# Side-chain swaps in a nanobody designed against RelE

The target was the addiction module toxin RelE from Thermococcus.

Target sequence: MSFRVIIGKNAEKGIRNLPPAHLNRFAELVEALKINPVPVESFDVKKMRGSDRAYRVRLGSYRVLYTVHWDEDTVVILKVEPRERAYR

Starting nanobody, numbered sequentially along the chain: EVQLVESGGGLVKPGGSLRLSCAASGRTSSIFLMAWFRQAPGKEREFVSAINWFGMTEYADSVKGRFTISRDNAKNSLYLQMNSLRAEDTAVYYCAADRNALPSPKPRDYAYWGQGTLVTVSS

Predicted complex (target, then binder):
Amino acid sequence: MSFRVIIGKNAEKGIRNLPPAHLNRFAELVEALKINPVPVESFDVKKMRGSDRAYRVRLGSYRVLYTVHWDEDTVVILKVEPRERAYR
Amino acid sequence: EVQLVESGGGLVKPGGSLRLSCAASGRTSSIFLMAWFRQAPGKEREFVSAINWFGMTEYADSVKGRFTISRDNAKNSLYLQMNSLRAEDTAVYYCAADRNALPSPKPRDYAYWGQGTLVTVSS
Repeated sequence: MSFRVIIGKNAEKGIRNLPPAHLNRFAELVEALKINPVPVESFDVKKMRGSDRAYRVRLGSYRVLYTVHWDEDTVVILKVEPRERAYR
Repeated sequence: EVQLVESGGGLVKPGGSLRLSCAASGRTSSIFLMAWFRQAPGKEREFVSAINWFGMTEYADSVKGRFTISRDNAKNSLYLQMNSLRAEDTAVYYCAADRNALPSPKPRDYAYWGQGTLVTVSS
């Protein structure tokens, strides 16, 4: 069994704007999510507060938000964005 | 509302080469997966190759080593370099696209389709 990984509308721009190194890391994440939608051994994955199916992954200075639809074997990438909020 | 237009088909002798192109237009920001399928007369549409936005590829066994898929993300274009062509490669070649991130050999996994371009391999 493997998972489909669907790119949500709100993630399109963020993915296209990733620098090459981050894009390579994102591609590795997509491969991992296909097999295990919570790949804690290889990625810094945290469950989102206030949701039972949403997760975030830290990719250097970026984060990836996604949901897991276990009953449909589907991961939806919701957003890919910079993490830059700590300095304000 | 994605349109796909193939080009580059034609007549070529066995052992020859041909390069197919597919131009995507419309809401192309939703296109992460692109693929080539083909259909010979009287046969079912079959998978040829797929490539996603990240460069991950799949090939049908019958074309591995002879065909190379590529894409230009800036131009929203898909290409198929076909080398060492054989009579059995004769078919209408279709460009397909979807928002799925992972290559798929299944036609039903693709939301958008082009009109096709004919490739004939004959002496």

All structures and outcomes were computed predictions, and binding was never measured.

## 1. Phenylalanine 32 to valine

The binder's Phe32, in CDR1, rested against target Ile7, Glu12 and Ile15. The swap to valine was predicted to compromise affinity severely. No reliable pose emerged, perhaps because valine was too short to cover this largely hydrophobic patch.

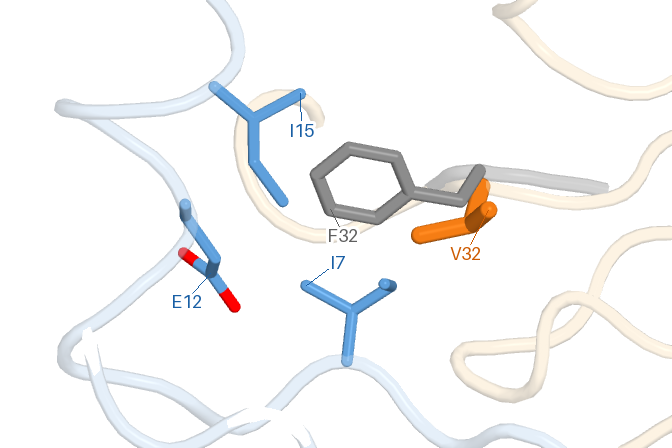
Phenylalanine 32 to valine, overlaid on the parent's pose, with the old side chain gray, the new one orange and target Ile7, Glu12 and Ile15 blue. Only one of the repeated predictions is pictured each time, with dashes for its possible hydrogen bonds; some don't hold up in repeat predictions, and the text doesn't count them.

## 2. Phenylalanine 32 to tyrosine

This trial added a hydroxyl to the same ring beside target Ile7, Glu12 and Ile15. Relative to the parent, the variant was predicted to bind far worse. It could not be placed with confidence, possibly because the patch left no room or hydrogen-bonding partner for a hydroxyl.

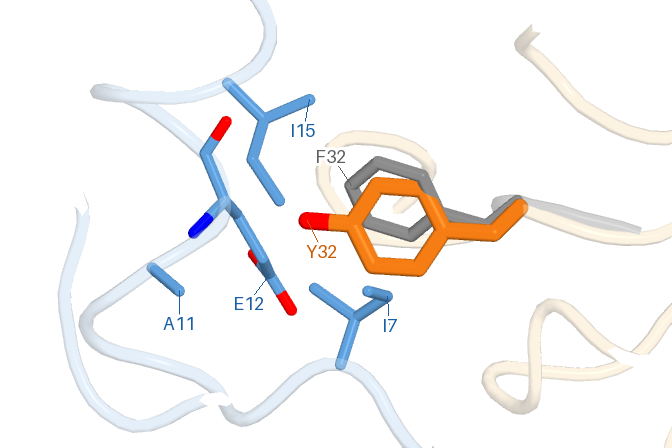
Phenylalanine 32 to tyrosine, overlaid on the parent's pose, with target Ile7, Ala11, Glu12 and Ile15.

## 3. Methionine 56 to lysine

Met56, in CDR2, lay against target Glu31. The lysine variant's modelled binding far outperformed the parent's, and it became the new parent. Lys56 kept the packing and added a salt bridge to Glu31, suggesting that a long, positively charged side chain suited this acidic spot on the helix.

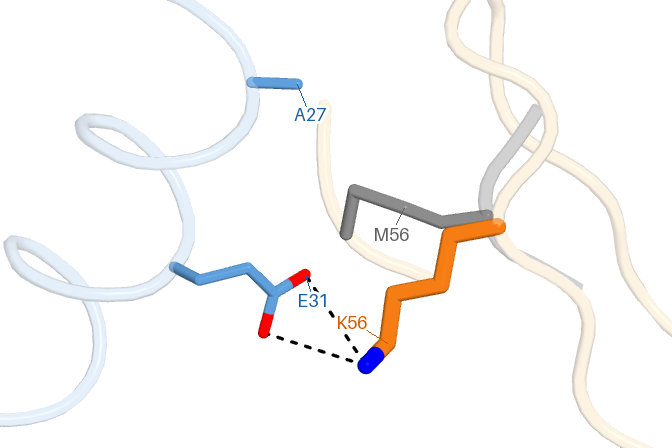
Methionine 56 to lysine, with target Ala27 and Glu31.

## 4. Leucine 102 to threonine

Leu102, in CDR3, touched target Val5, Val30 and Lys34. For the threonine variant, binding was expected to be weaker than the parent's. Thr102 retained Val5 and Lys34 but not Val30, while binder Lys56 lost its salt bridge and Ala101 its packing on target Val5. A hydroxyl may have been poorly suited to these hydrocarbon contacts.

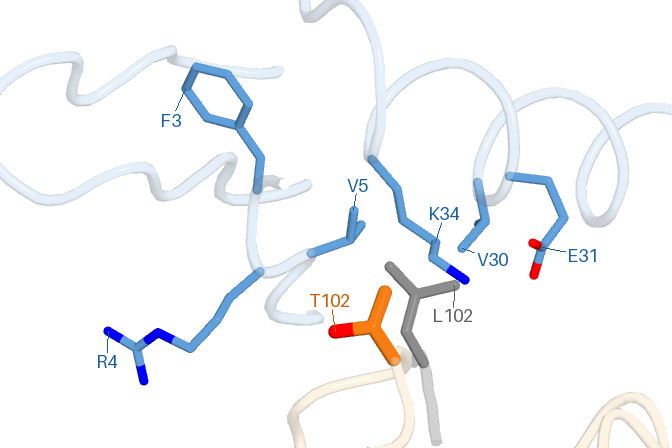
Leucine 102 to threonine, with target Phe3, Arg4, Val5, Val30, Glu31 and Lys34.

## 5. Serine 29 to isoleucine

Ser29, in CDR1, hydrogen-bonded to target Glu12 and, through its backbone, to Arg16. Predicted binding was greatly diminished by isoleucine. No dependable pose was found. The branched side chain could not replace serine's bond to Glu12 and may also have crowded the loop.

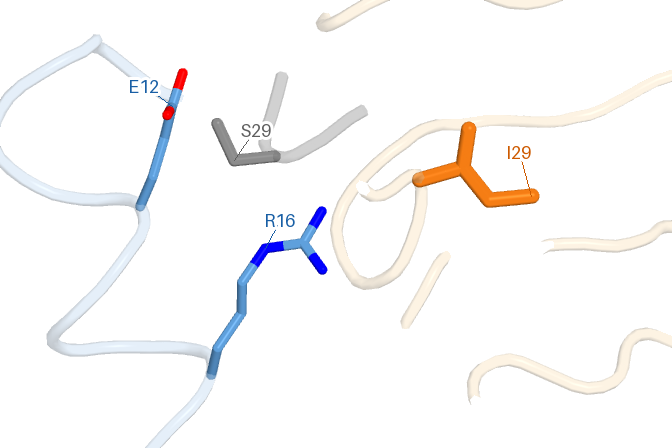
Serine 29 to isoleucine, overlaid on the parent's pose, with target Glu12 and Arg16.

## 6. Serine 29 to tryptophan and phenylalanine 54 to tyrosine

Binder Ser29 bonded to target Glu12 and Arg16, while Phe54, in CDR2, nestled among target Ile15, Leu23, Phe26 and Ala27. With both swaps included, the binder was predicted to underperform the parent.

Trp29 made no lasting contact, and Tyr54 kept only Ala27 while gaining a hydrogen bond to target Glu31. Nearby, binder Thr28 and Ile31 exchanged backbone bonds to target Arg16 for packing contacts, Phe32 left target Ile7, and Trp53 reached target Phe26. Lost hydrogen bonds and poorer ring burial could both have mattered, but the swaps were not separated.

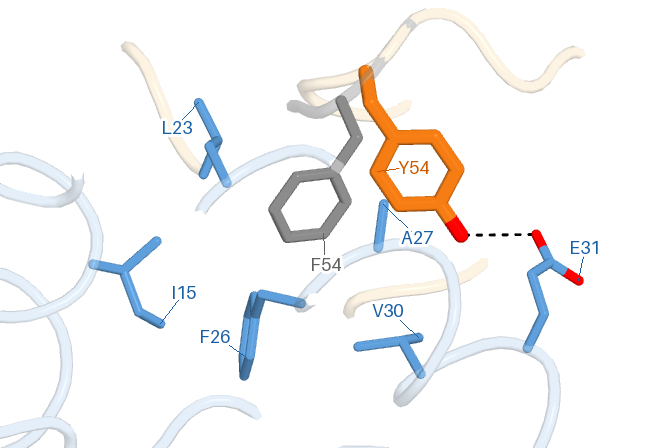
Phenylalanine 54 to tyrosine, with target Ile15, Leu23, Phe26, Ala27, Val30 and Glu31.

## 7. Lysine 56 to asparagine

The binder's Lys56 lay along target Glu31 and paired with its charge. The swap to asparagine sharply compromised predicted affinity. The pose became uncertain, plausibly because a short, neutral amide offered neither the reach nor the charge of lysine.

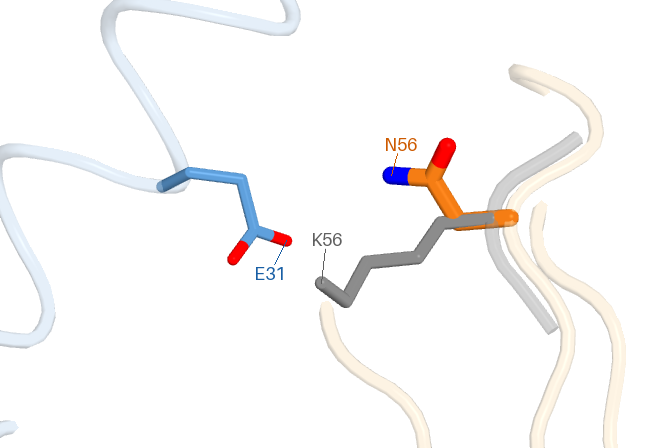
Lysine 56 to asparagine, with target Glu31.

## 8. Alanine 101 to methionine

Ala101, in CDR3, shared a backbone hydrogen bond with target Val5 and sat against Val5 and Ile7. Relative to the parent, the methionine variant was expected to bind much worse. No trustworthy pose resulted, suggesting that this close approach to the target strand left space only for a small side chain.

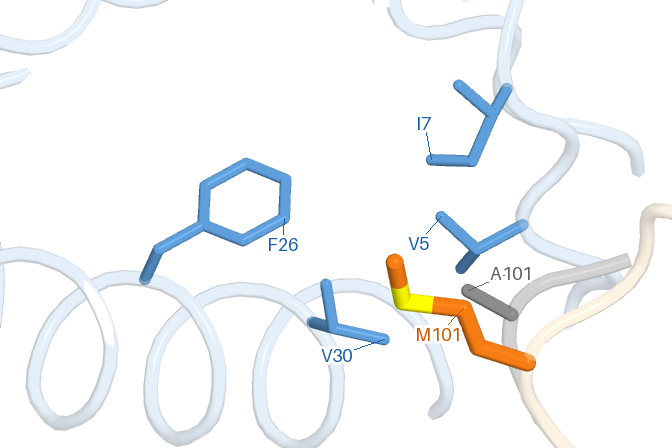
Alanine 101 to methionine, with target Val5, Ile7, Phe26 and Val30.

## 9. Arginine 99 to glycine

Arg99, in CDR3, touched target Ile6, formed a salt bridge with Glu12, and bonded to the Ile7 backbone through both its backbone and side chain. The glycine variant's computed binding fell far below the parent's. Gly99 only grazed Ile6 and Ile7, and binder Phe32 lost target Ile15. Besides removing contacts, glycine probably loosened the loop.

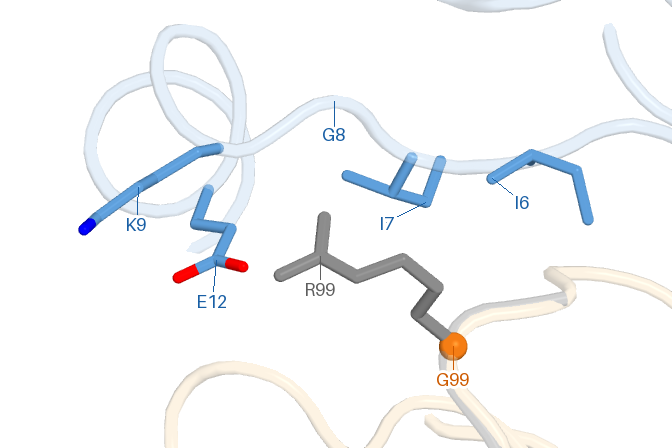
Arginine 99 to glycine, with target Ile6, Ile7, Gly8, Lys9 and Glu12.

## 10. Serine 30 to aspartate

Ser30, in CDR1, only brushed target Glu12 and Arg16. For the aspartate variant, binding was expected to be far weaker than the parent's. Asp30 found no stable partner, binder Arg27 lost its salt bridge to Glu12, and Ser29 lost its hydrogen bonds, although Phe54 gained target Val30. Repulsion from Glu12 may have displaced the loop.

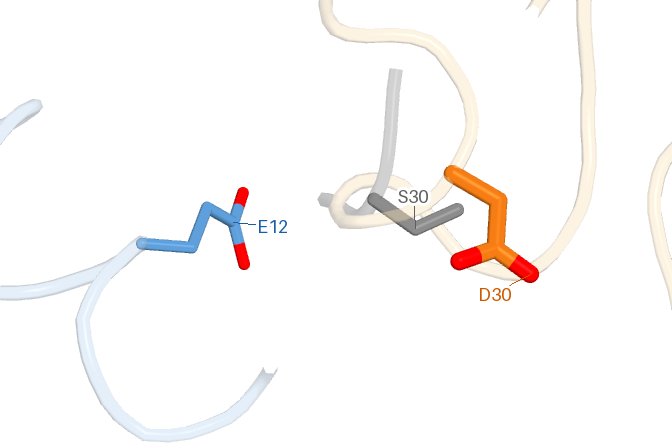
Serine 30 to aspartate, with target Glu12.

## 11. Arginine 27 to glycine

Arg27, in CDR1, formed a salt bridge with target Glu12. Modelled binding was greatly diminished by glycine. Gly27 made no persistent contact, and binder Arg99 lost its side-chain bond to the target Ile7 backbone. The missing charge pair and added flexibility were both plausible causes.

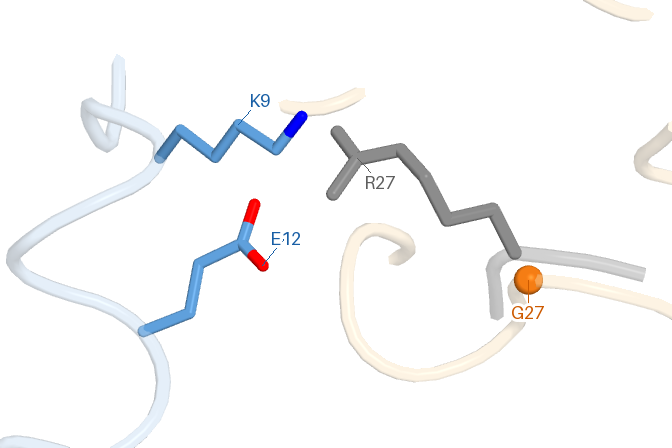
Arginine 27 to glycine, with target Lys9 and Glu12.

## 12. Leucine 102 to valine

Binder Leu102 still contacted target Val5, Val30 and Lys34. With valine included, the design was predicted to outbind the parent, and the swap was carried forward.

Val102 kept Val5 and Lys34. Binder Arg99 gained packing on target Ile7 and Asn100 on target Arg4, while Ala101 lost its packing on Val5. Since the similarly shaped threonine had also given up Val30, that contact seemed dispensable. A compact, wholly nonpolar residue may have let CDR3 settle better against the strand.

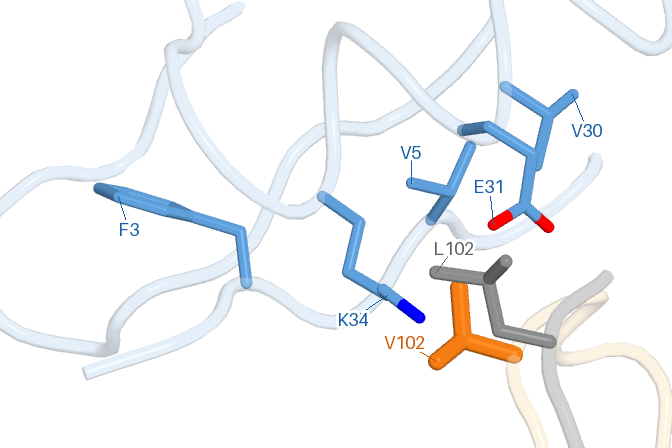
Leucine 102 to valine, with target Phe3, Val5, Val30, Glu31 and Lys34.

## 13. Tryptophan 53 to glutamine

Trp53, in CDR2, leaned on target Arg16. The swap to glutamine was predicted to compromise affinity heavily. Gln53 scarcely reached Arg16, probably because an amide lacked the broad aromatic face that suits an arginine side chain.

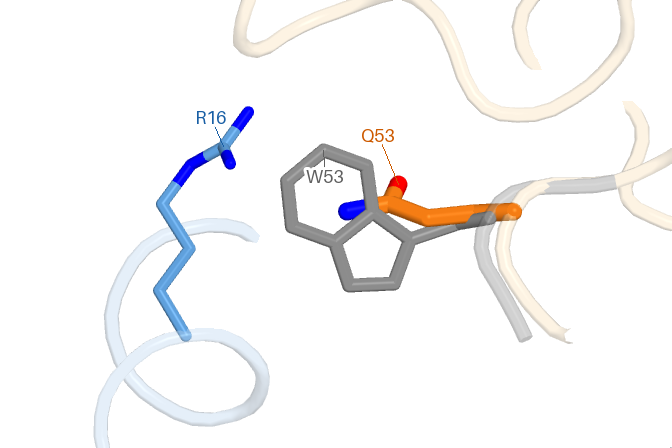
Tryptophan 53 to glutamine, with target Arg16.

## 14. Phenylalanine 32 to tryptophan and arginine 99 to asparagine

Binder Phe32 covered target Ile7, Glu12 and Ile15. Binder Arg99 packed against target Ile6 and Ile7, bonded to the Ile7 backbone and paired with Glu12. Relative to the parent, the double variant was predicted to bind better, and it became the parent.

Trp32 kept the old ring's contacts and added target Arg16, whereas Asn99 retained only the backbone-to-backbone bond with Ile7. The larger ring may have offset the loss of arginine, but neither swap could be credited alone.

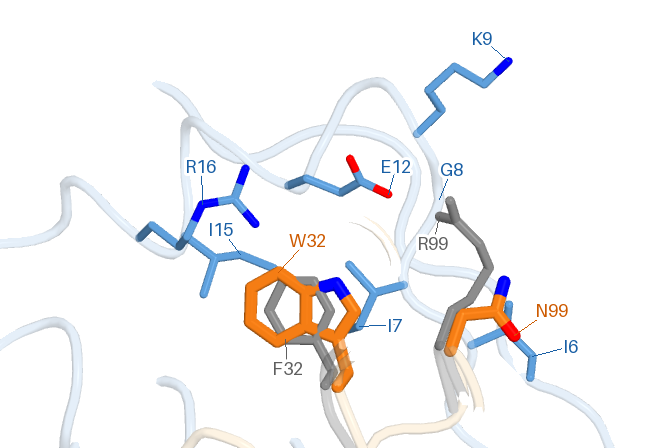
Phenylalanine 32 to tryptophan and arginine 99 to asparagine, with target Ile6, Ile7, Gly8, Lys9, Glu12, Ile15 and Arg16.

## 15. Lysine 56 to arginine

In this parent, Lys56 touched target Glu31 without a salt bridge. The arginine variant's predicted binding paralleled the parent's, and lysine was retained. Arg56 kept the packing and formed a bridge to Glu31 but also approached target Lys34, so attraction and repulsion may have cancelled.

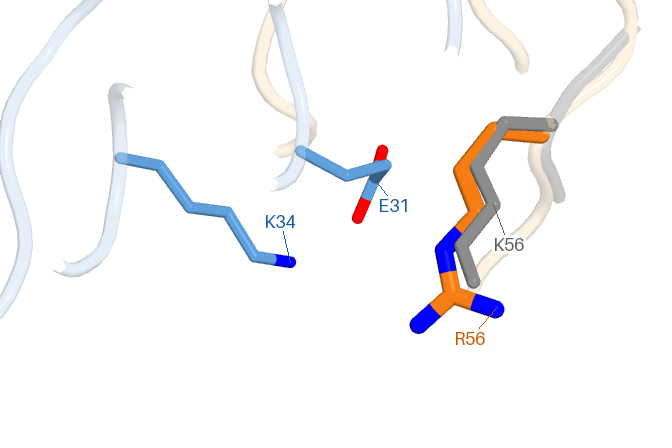
Lysine 56 to arginine, with target Glu31 and Lys34.

## 16. Serine 30 to phenylalanine

Binder Ser30 made only glancing contact with target Glu12. For the phenylalanine variant, binding was expected to be much weaker than the parent's. Phe30 engaged Glu12 no better, and binder Arg27 lost its salt bridge. Aspartate had broken the same bridge, suggesting that a small, neutral residue here helped position its neighbours.

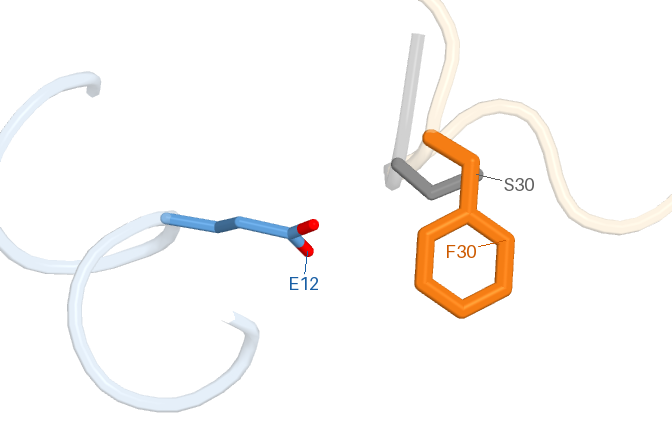
Serine 30 to phenylalanine, with target Glu12.

## What the predictions favored

The best design combined methionine 56 to lysine, leucine 102 to valine, phenylalanine 32 to tryptophan and arginine 99 to asparagine. It had a confidently modelled interface and was predicted to bind far better than the start.

Final sequence: EVQLVESGGGLVKPGGSLRLSCAASGRTSSIWLMAWFRQAPGKEREFVSAINWFGKTEYADSVKGRFTISRDNAKNSLYLQMNSLRAEDTAVYYCAADNNAVPSPKPRDYAYWGQGTLVTVSS

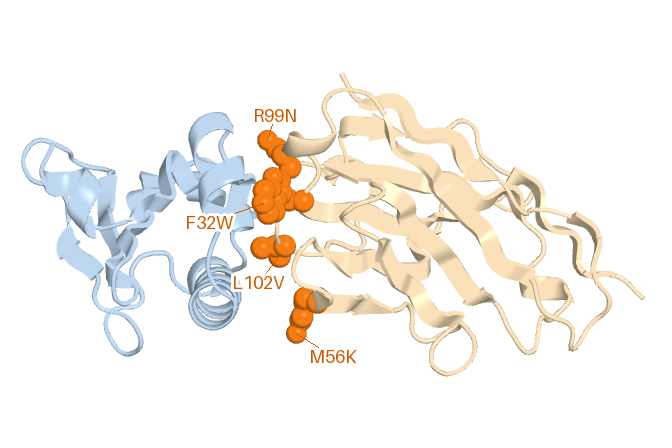
The final complex, with the target pale blue, the binder pale orange and side chains that differed from the start as orange spheres.

Against the target's helices, the predictions favored aromatic binder residues: Trp32 (tested only alongside Asn99) over Ile15 and the adjacent strand's Ile7, Trp53 against Arg16, and Phe54 among Ile15, Leu23, Phe26 and Ala27. Target Glu12 was best met by binder Arg27 and Ser29, and target Glu31 by a long, positive side chain at position 56. Along the target strand, the preferred binder made backbone hydrogen bonds from positions 99 and 101, with a small residue at 101 and a compact hydrophobic one at 102.

The predictions disfavored valine or tyrosine at binder position 32, glycine at 27 or 99, bulk at 29, 30 or 101, negative charge at 30, and smaller, neutral polar replacements at 53, 56 or 102.